User: An asparagine on one helix of this target, an anti-sigma factor antagonist from Actinokineospora, is surrounded by four side chains of a designed nanobody. How do mutations in that binder affect the interface?

Target: MTSEGIGSAVVVPVGDRVDADTLGAVADHIPTRPAAIVLDLTAVSFLDSAALSLLVTEHNRCADHGIPLRLVADTSVVTRPIELTGLDRLLDIHPTVESAVRAE

Starting binder: QVQLVETGGGLVQAGGSLRLSCAASGNSSIPDLMGWYRQAPGKQRELVAAITDSGASIYADSVQGRFTISRDNAKNAVYLQMNSLTPEDTAVYFCNANKRREDRPGVVDNYWGQGTQVTVSS

This is the structural model for those sequences.
């Protein structure tokens, strides 16, 4: 018997780029122990190697605290770099915020 | 349970090279992501490099072109070749392995080694 999954997911909207503000926003939410952190990447227009490094960093931080990290992405600008690296096998990617929030 | 053991740290002069090795034991399945993080005194742990089970590499900007990560999936081992070292590279280097749980999608197991000291003297 567990109370896991009764909390709410926190949605962090990301602007044009994954950057240091993204790191700060995730760090601010971890102490509240949300059921998941959802990074909304639908507004991202460019995902370079620096952004991939930040996503790996956030993934690792969330994993270290036992908090699921879910990404929302529906454009090739985001999904293709993730697929080309093979990170799609590890990162939990959803097509919509609603899907990411409802994920178990 | 995965156990990570690092080797290869030490003292080196600026401009020199070191090779770090890390082997994972206690579980036969291949980690989805392995990598190296480092922590200098008074700083937070930061990513140095990561490598997926397919062999794609991800580097922090500060080490791009100087460090090379590689892995041997048969041994569940990861290596970090560090060239052109500077005193700013001085830190404890931690091996990390990340493995997706098949029984709970979206949940990952995260494993850390004990760390190995790298000291770069001027």
């Amino acid at each position: 018997m567990t109370s896991e999954g009764i909390g709410s997911a926190v949605v962090v909207p990301v602007g044009d780029r994954v950057d240091a503000d993204t790191l700060g926003a995730v760090a601010d939410h971890i102490p509240t122990r949300p059921a998941a952190i959802v990074l909304d990447l639908t507004a991202v227009s460019f995902l370079d190697s620096a952004a991939l490094s930040l996503l790996v960093t956030e993934h690792n931080r969330c994993a270290d605290h036992g908090i699921p990290l879910r990404l929302v992405a529906d454009t090739s600008v985001v999904t293709r770099p993730i697929e080309l690296t093979g990170l799609d096998r590890l990162l939990d990617i959803h097509p919509t915020v609603e899907s990411a929030v409802r994920a178990e | 349970q995965v156990q990570l053991v690092e080797t290869g740290g030490g003292l080196v002069q600026a401009g020199g090279s070191l090779r770090l090795s890390c082997a994972a034991s206690g579980n036969s399945s291949i980690p989805d992501l392995m990598g190296w993080y480092r922590q200098a005194p008074g700083k937070q742990r930061e990513l140095v490099a990561a490598i997926t089970d397919s062999g794609a590499s991800i580097y922090a900007d500060s080490v791009q072109g100087r460090f090379t990560i590689s892995r041997d999936n048969a041994k569940n081992a990861v290596y970090l070749q560090m060239n052109s070292l500077t005193p700013e590279d001085t830190a404890v280097y931690f091996c990390n392995a990340n493995k997706r749980r098949e029984d709970r999608p979206g949940v990952v197991d995260n494993y850390w080694g004990q760390g190995t000291q790298v000291t770069v003297s001027s």

Reply: The structures here are predicted, and every verdict on binding is computed from them, not measured. Numbering is sequential along each chain, with no antibody scheme. The asparagine is the target's Asn60, met by the binder's Tyr37, Asn96, Asn110 and Trp112. Each trial is compared with the baseline, the best design so far.

User: Take D53L+Y59R+R100K+N110R. The binder's Asp53 and Arg100 contact target Arg89, Tyr59 grazes target Ser53, and Asn110 hydrogen-bonds to target Asn60 and Asp64. Which binds more tightly, variant or baseline?

Reply: The baseline is predicted to, by far. The variant has no reliable pose. Losing a salt bridge or crowding position 110 could contribute, but the four mutations cannot be separated.

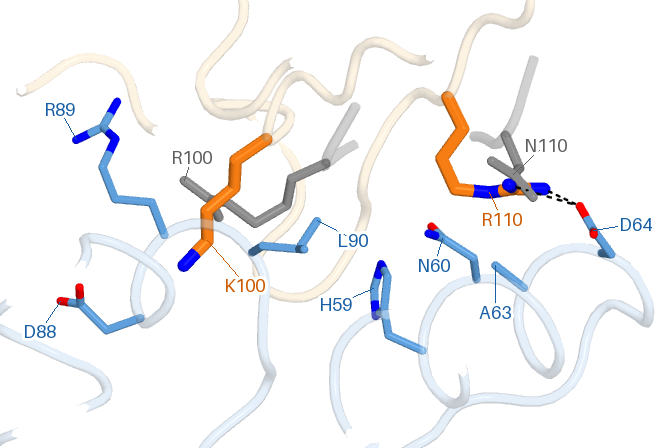
N110R and R100K near target Asn60, Asp64 and Arg89, with old side chains gray, new ones orange and target residues blue. Only one of the repeated predictions is pictured each time, with dashes for its possible hydrogen bonds; the text follows the consensus of the predictions, so the two can differ.

User: In S54A+V108S, the binder's Ser54 barely reaches target Thr85, while Val108 rests on target His59 and Ala63. Does the association weaken or strengthen?

Reply: It is predicted to strengthen, and this becomes the baseline. Ala54 has no lasting contact, while Ser108 hydrogen-bonds to target His59. That bond may help, though neither mutation is tested alone.

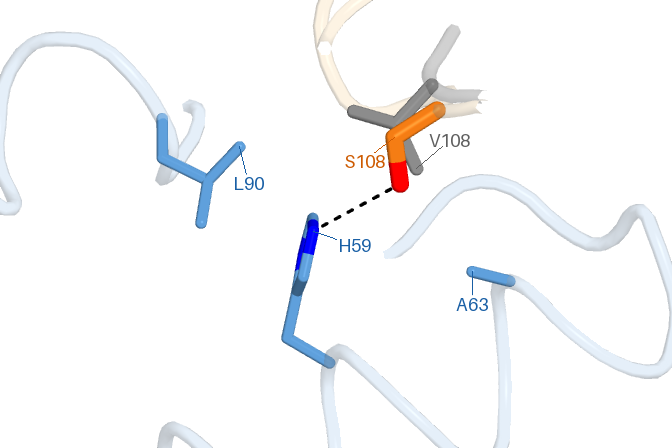
V108S beside target His59, Ala63 and Leu90.

User: T52S+S108Y replaces that serine, plus the binder's Thr52, which here only brushes target Thr85 and Leu87. Does affinity drop?

Reply: No, computed affinity seems steady, so the baseline stays. Ser52 makes no lasting contact. Tyr108 lies against target His59 and Leu90 and hydrogen-bonds to the Leu90 backbone, perhaps making up for the serine's lost bond.

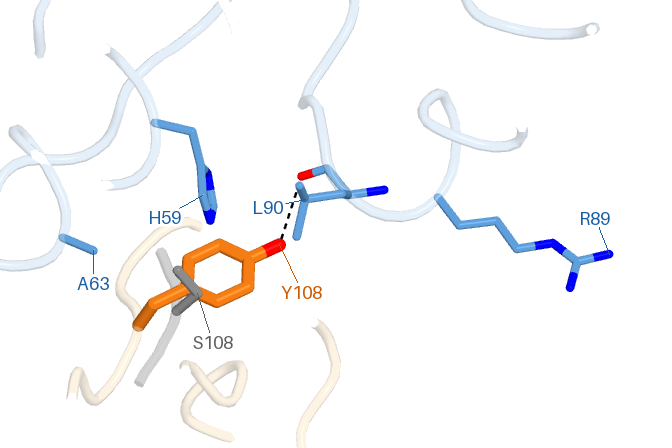
S108Y with target His59, Ala63, Arg89 and Leu90.

User: What about D32Q+R100S? The binder's Asp32 skims target Arg89 and Leu90, and Arg100 sits near the like charge of Arg89. Does the grip loosen or tighten?

Reply: Neither, the modelled grip is essentially unchanged, and the pair is dropped. Gln32 leans on target Arg89 and Ser100 hydrogen-bonds to its backbone. Any relief from repulsion may be offset elsewhere, as binder Tyr59 loses its backbone bond to target Ser53.

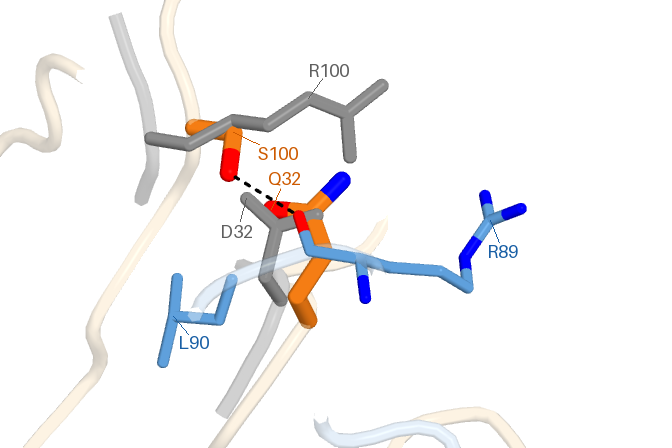
R100S and D32Q beside target Arg89 and Leu90.

User: The binder's Asn98 hydrogen-bonds to target His59, and Val107 touches target Pro68. What is expected from N98Q+V107L?

Reply: Probably improved binding, making this the baseline. Gln98 packs against target Asn60, and Leu107 covers target Gly66 as well as Pro68. Binder Arg100 also trades its repulsive neighbor for a salt bridge with target Asp92. Broader packing and better charge pairing could both contribute.

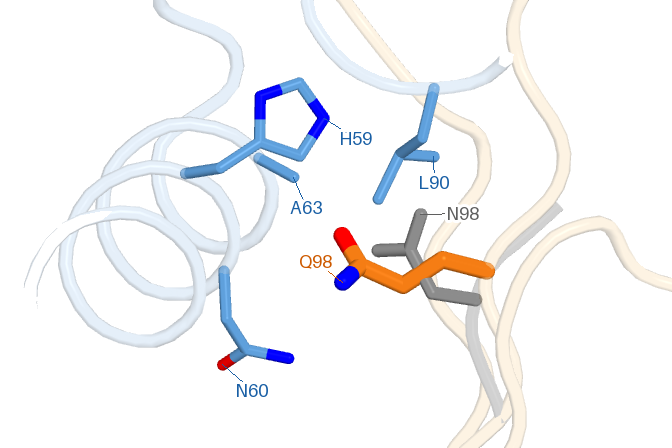
N98Q among target His59, Asn60, Ala63 and Leu90.

User: Rank T52N+R104M+G106F+N110H against the baseline. The binder's Thr52 and Gly106 bond to the target backbone at Thr85 and Leu69 respectively, Arg104 touches target Pro68, and Asn110 holds target Asn60 and Asp64.

Reply: The baseline is predicted to bind far more strongly, and the variant finds no dependable pose. Three hydrogen-bonding positions change together. A phenyl ring may fit poorly where glycine brings two backbones close, but that is only one candidate.

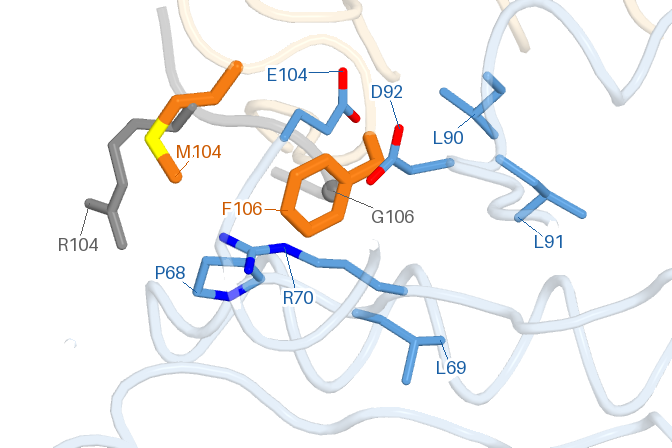
G106F and R104M, laid onto the earlier design's pose, near target Pro68, Leu69 and Arg70.

User: L33F+N110H changes the same asparagine and the binder's Leu33, which touches target Val56 and Leu90. Which is tighter, this or the baseline?

Reply: The baseline, by a wide predicted margin. Again no trustworthy pose emerges. Histidine may be unable to reproduce the asparagine's hydrogen bonds, although phenylalanine could also crowd the hydrophobic patch.

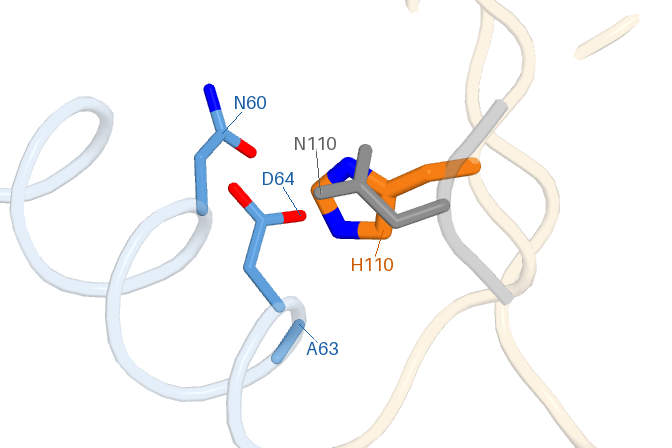
N110H beside target Asn60, Ala63 and Asp64.

User: A56L+N110Q keeps an amide facing target Asn60 and Asp64, and enlarges the binder's Ala56, which rests on target Thr85. Is the association weaker or stronger?

Reply: Much weaker in the prediction. Leu56 still meets target Thr85 and Gln110 keeps the hydrogen bonds, so those contacts explain little. Binder Asn96 loses its bond to target Asn60, suggesting that the longer side chains shift the fit.

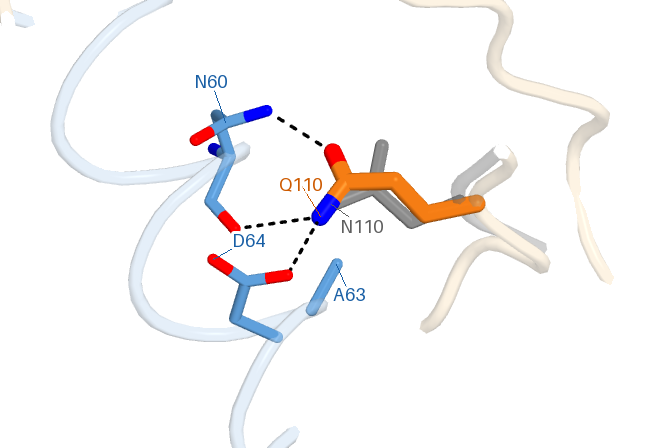
N110Q with target Asn60, Ala63 and Asp64.

User: Consider D53S+A56G+E102R+D109N. The binder's Asp53 forms a salt bridge with target Arg89, Ala56 touches target Thr85, and Glu102 and Asp109 have no stable partners. Does affinity fall?

Reply: No, predicted affinity rises, and all four carry forward. Ser53 hydrogen-bonds to target Arg89, and Gly56 bonds backbone to backbone with target Thr85. Arg102 and Asn109 remain unengaged. Binder Ala54 now meets target Arg89, and framework Arg45 pairs with target Asp64. Smaller side chains may let CDR2 settle closer, though the changed charge could matter too.

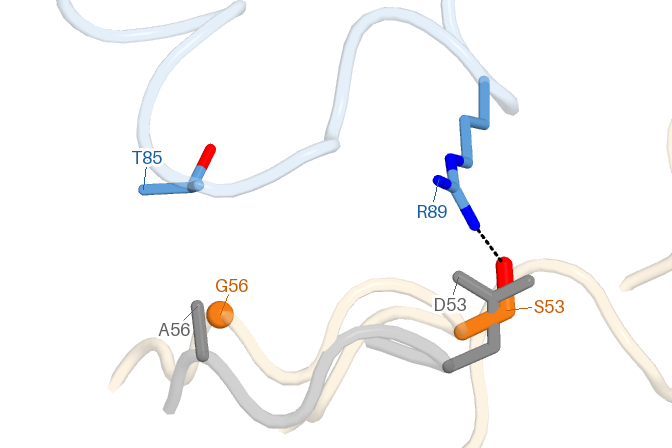
D53S and A56G beside target Thr85 and Arg89.

User: D32N+G56L replaces that glycine and the binder's Asp32, now resting on target Leu90. What happens to the grip?

Reply: It is predicted to weaken, so the baseline holds. Asn32 adds a bond to the backbone of target Arg89, but Leu56 merely packs against target Thr85, without the backbone bond. Binder Ala54 also leaves Arg89, consistent with a displaced CDR2.

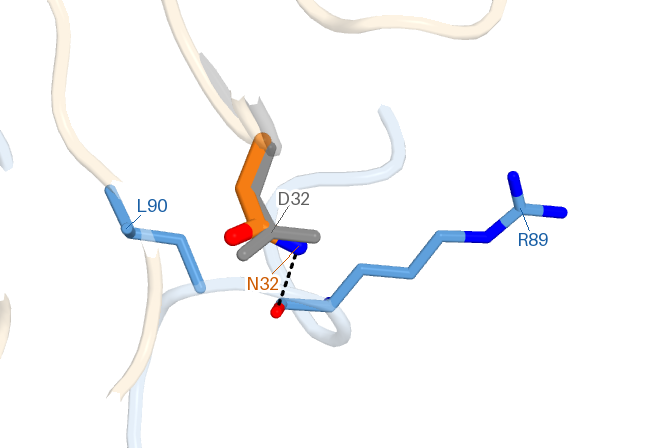
D32N next to target Arg89 and Leu90.

User: G56L+L107F changes the glycine at target Thr85 along with the binder's Leu107, which spans target Gly66, Ile67 and Pro68. What is the expected outcome?

Reply: Probably diminished binding. Leu56 again forfeits the backbone bond, and Phe107 misses target Ile67. Every variant with Leu56 has fared worse, which casts suspicion on bulk there without clearing the phenylalanine.

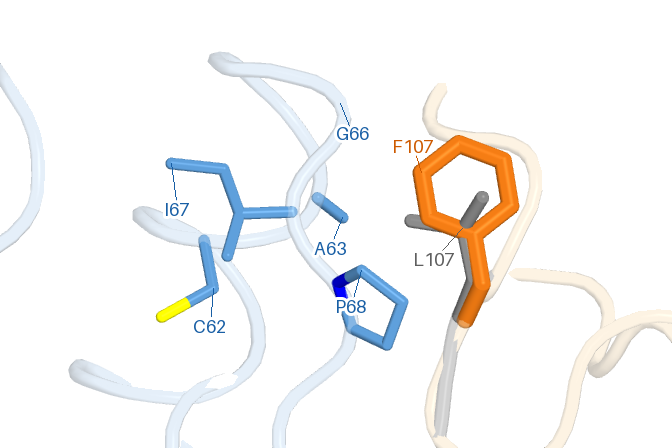
L107F near target Gly66, Ile67 and Pro68.

User: How does D32Y+P105W rank against the baseline? The binder's Asp32 touches target Leu90, while Pro105 packs on target Ala103 and bonds through its backbone to target Arg70.

Reply: The baseline is far stronger in the models. Tyr32 reaches target Gly86 and Arg89, but Trp105 has no steady contact, and binder Ser53 loses its bond to Arg89. The rings may disturb both a CDR3 anchor and the seating of CDR2.

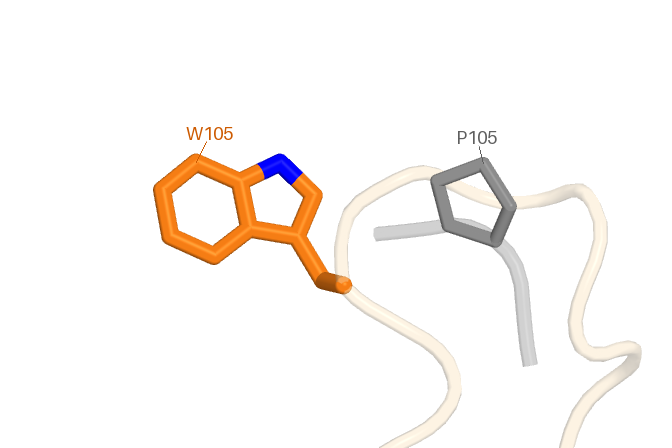
P105W, with the old binder laid onto the new pose and no target residue close enough to draw.

User: In A54E+G106V, the binder's Ala54 lies against target Arg89, and Gly106 pairs with the backbone of target Leu69. Which design holds more tightly?

Reply: The baseline is predicted to. Glu54 touches target Arg89 without forming a salt bridge. Val106 contacts target Pro68 but loses the backbone bond, plausibly because a branched side chain obstructs the close approach.

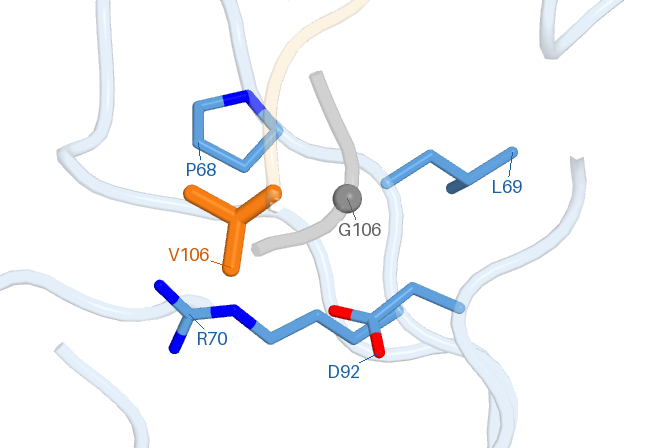
G106V beside target Pro68, Leu69, Arg70 and Asp92.

User: S28T+N110Q alters the binder's Ser28, which has no regular contact, and Asn110, which bonds to target Asn60 and Asp64. Does it weaken or strengthen the association?

Reply: It is predicted to weaken it greatly. Thr28 stays out of contact. Gln110 keeps a bond to target Asp64 but loses those to Asn60. With the other mutation making no contact, this is the clearest hint that asparagine's exact length matters.

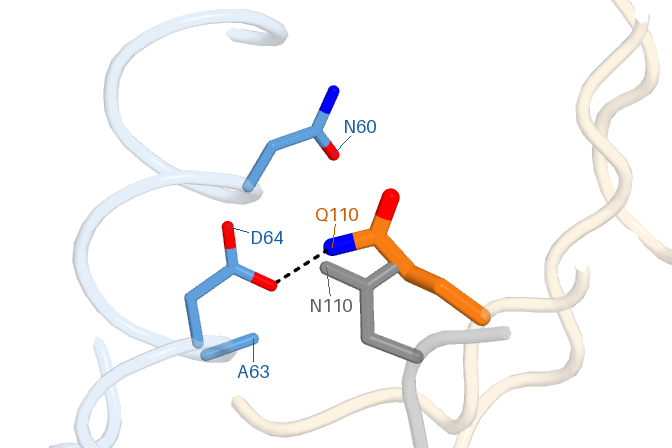
N110Q facing target Asn60, Ala63 and Asp64.

User: Does T52I+N96S+P105L+L107W reduce affinity? The binder's Thr52 bonds to target Thr85, Asn96 to target Asn60 and Pro105 to target Arg70, while Leu107 covers target Gly66 through Pro68.

Reply: Yes, computed affinity falls sharply, leaving no credible pose. Isoleucine lacks threonine's hydroxyl, serine is shorter than asparagine, and both other replacements add bulk. Any of these could be responsible.

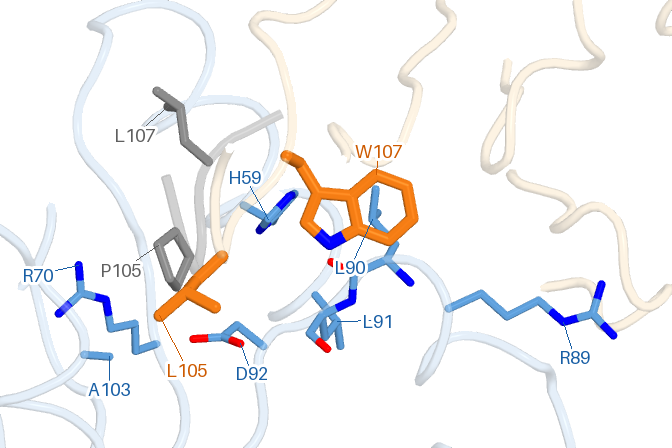
L107W and P105L, laid onto the earlier design's pose, near target His59, Arg70, Asp92 and Ala103.

User: With T52S+R100K, does the grip change? The binder's Thr52 bonds to target Thr85 and touches Gly86 and Leu87. Its Arg100 engages target Asp88, Leu90 and Asp92.

Reply: The predicted grip is about the same, so the baseline remains. Ser52 keeps the Thr85 bond and Gly86 contact, while Lys100 retains only Leu90. The salt bridge seems dispensable, or binder Leu33 may compensate by reaching target Val56 and Leu87.

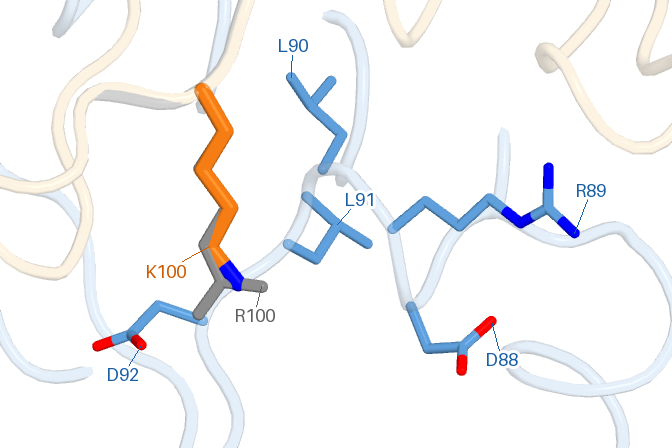
R100K among target Asp88, Leu90 and Asp92.

User: T52S+L107I changes the same threonine and the binder's leucine on target Gly66, Ile67 and Pro68. What should I expect?

Reply: Probably unchanged binding, and it is not adopted. Ser52 again bonds to the backbone of target Thr85, and Ile107 covers target Gly66 and Pro68. Keeping a small hydroxyl at one position and an aliphatic chain at the other appears sufficient.

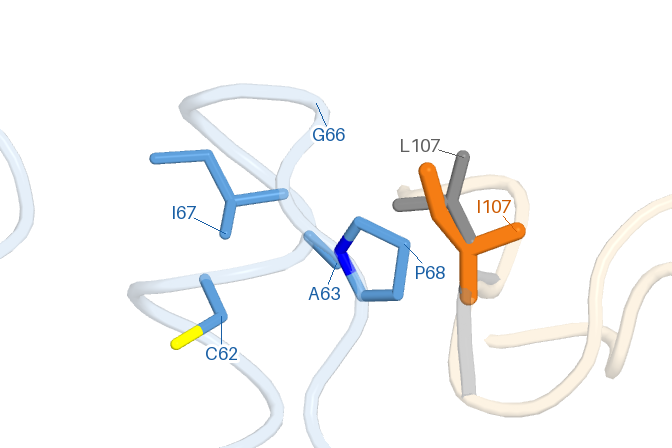
L107I near target Gly66, Ile67 and Pro68.

User: Which design is best overall?

Reply: The one carrying D53S+S54A+A56G+N98Q+E102R+V107L+V108S+D109N, which has a confident modelled interface and is predicted to bind far better than the start.

Final binder: QVQLVETGGGLVQAGGSLRLSCAASGNSSIPDLMGWYRQAPGKQRELVAAITSAGGSIYADSVQGRFTISRDNAKNAVYLQMNSLTPEDTAVYFCNAQKRRRDRPGLSNNYWGQGTQVTVSS

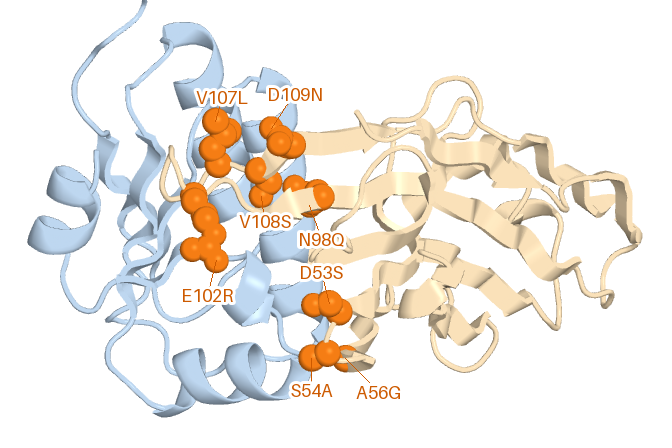
The whole final complex, with the target pale blue, the binder pale orange and side chains that differ from the start as orange spheres.

User: So what does this target want from a binder?

Reply: The predictions favor a precise polar fit around target Asn60 and Asp64, centered on binder Asn110 and supported by Tyr37, Asn96 and Trp112. They also favor close backbone contacts: binder Gly56 with target Thr85, Gly106 with target Leu69, and Pro105 with target Arg70.

Around those anchors, they favor threonine or serine at binder position 52, small residues at 53 and 54 beside target Arg89, and leucine or isoleucine at 107 over target Pro68. Binder Leu33 and Gln98 cover target Leu90, while Leu47 and Ile58 add nonpolar packing. Positions 100 and 108 seem more forgiving.

The models argue against replacing Asn110, even with glutamine, and against bulk at binder positions 56, 105 and 106 or aromatic rings at 107. Because the mutations all come in groups, these preferences remain inferences.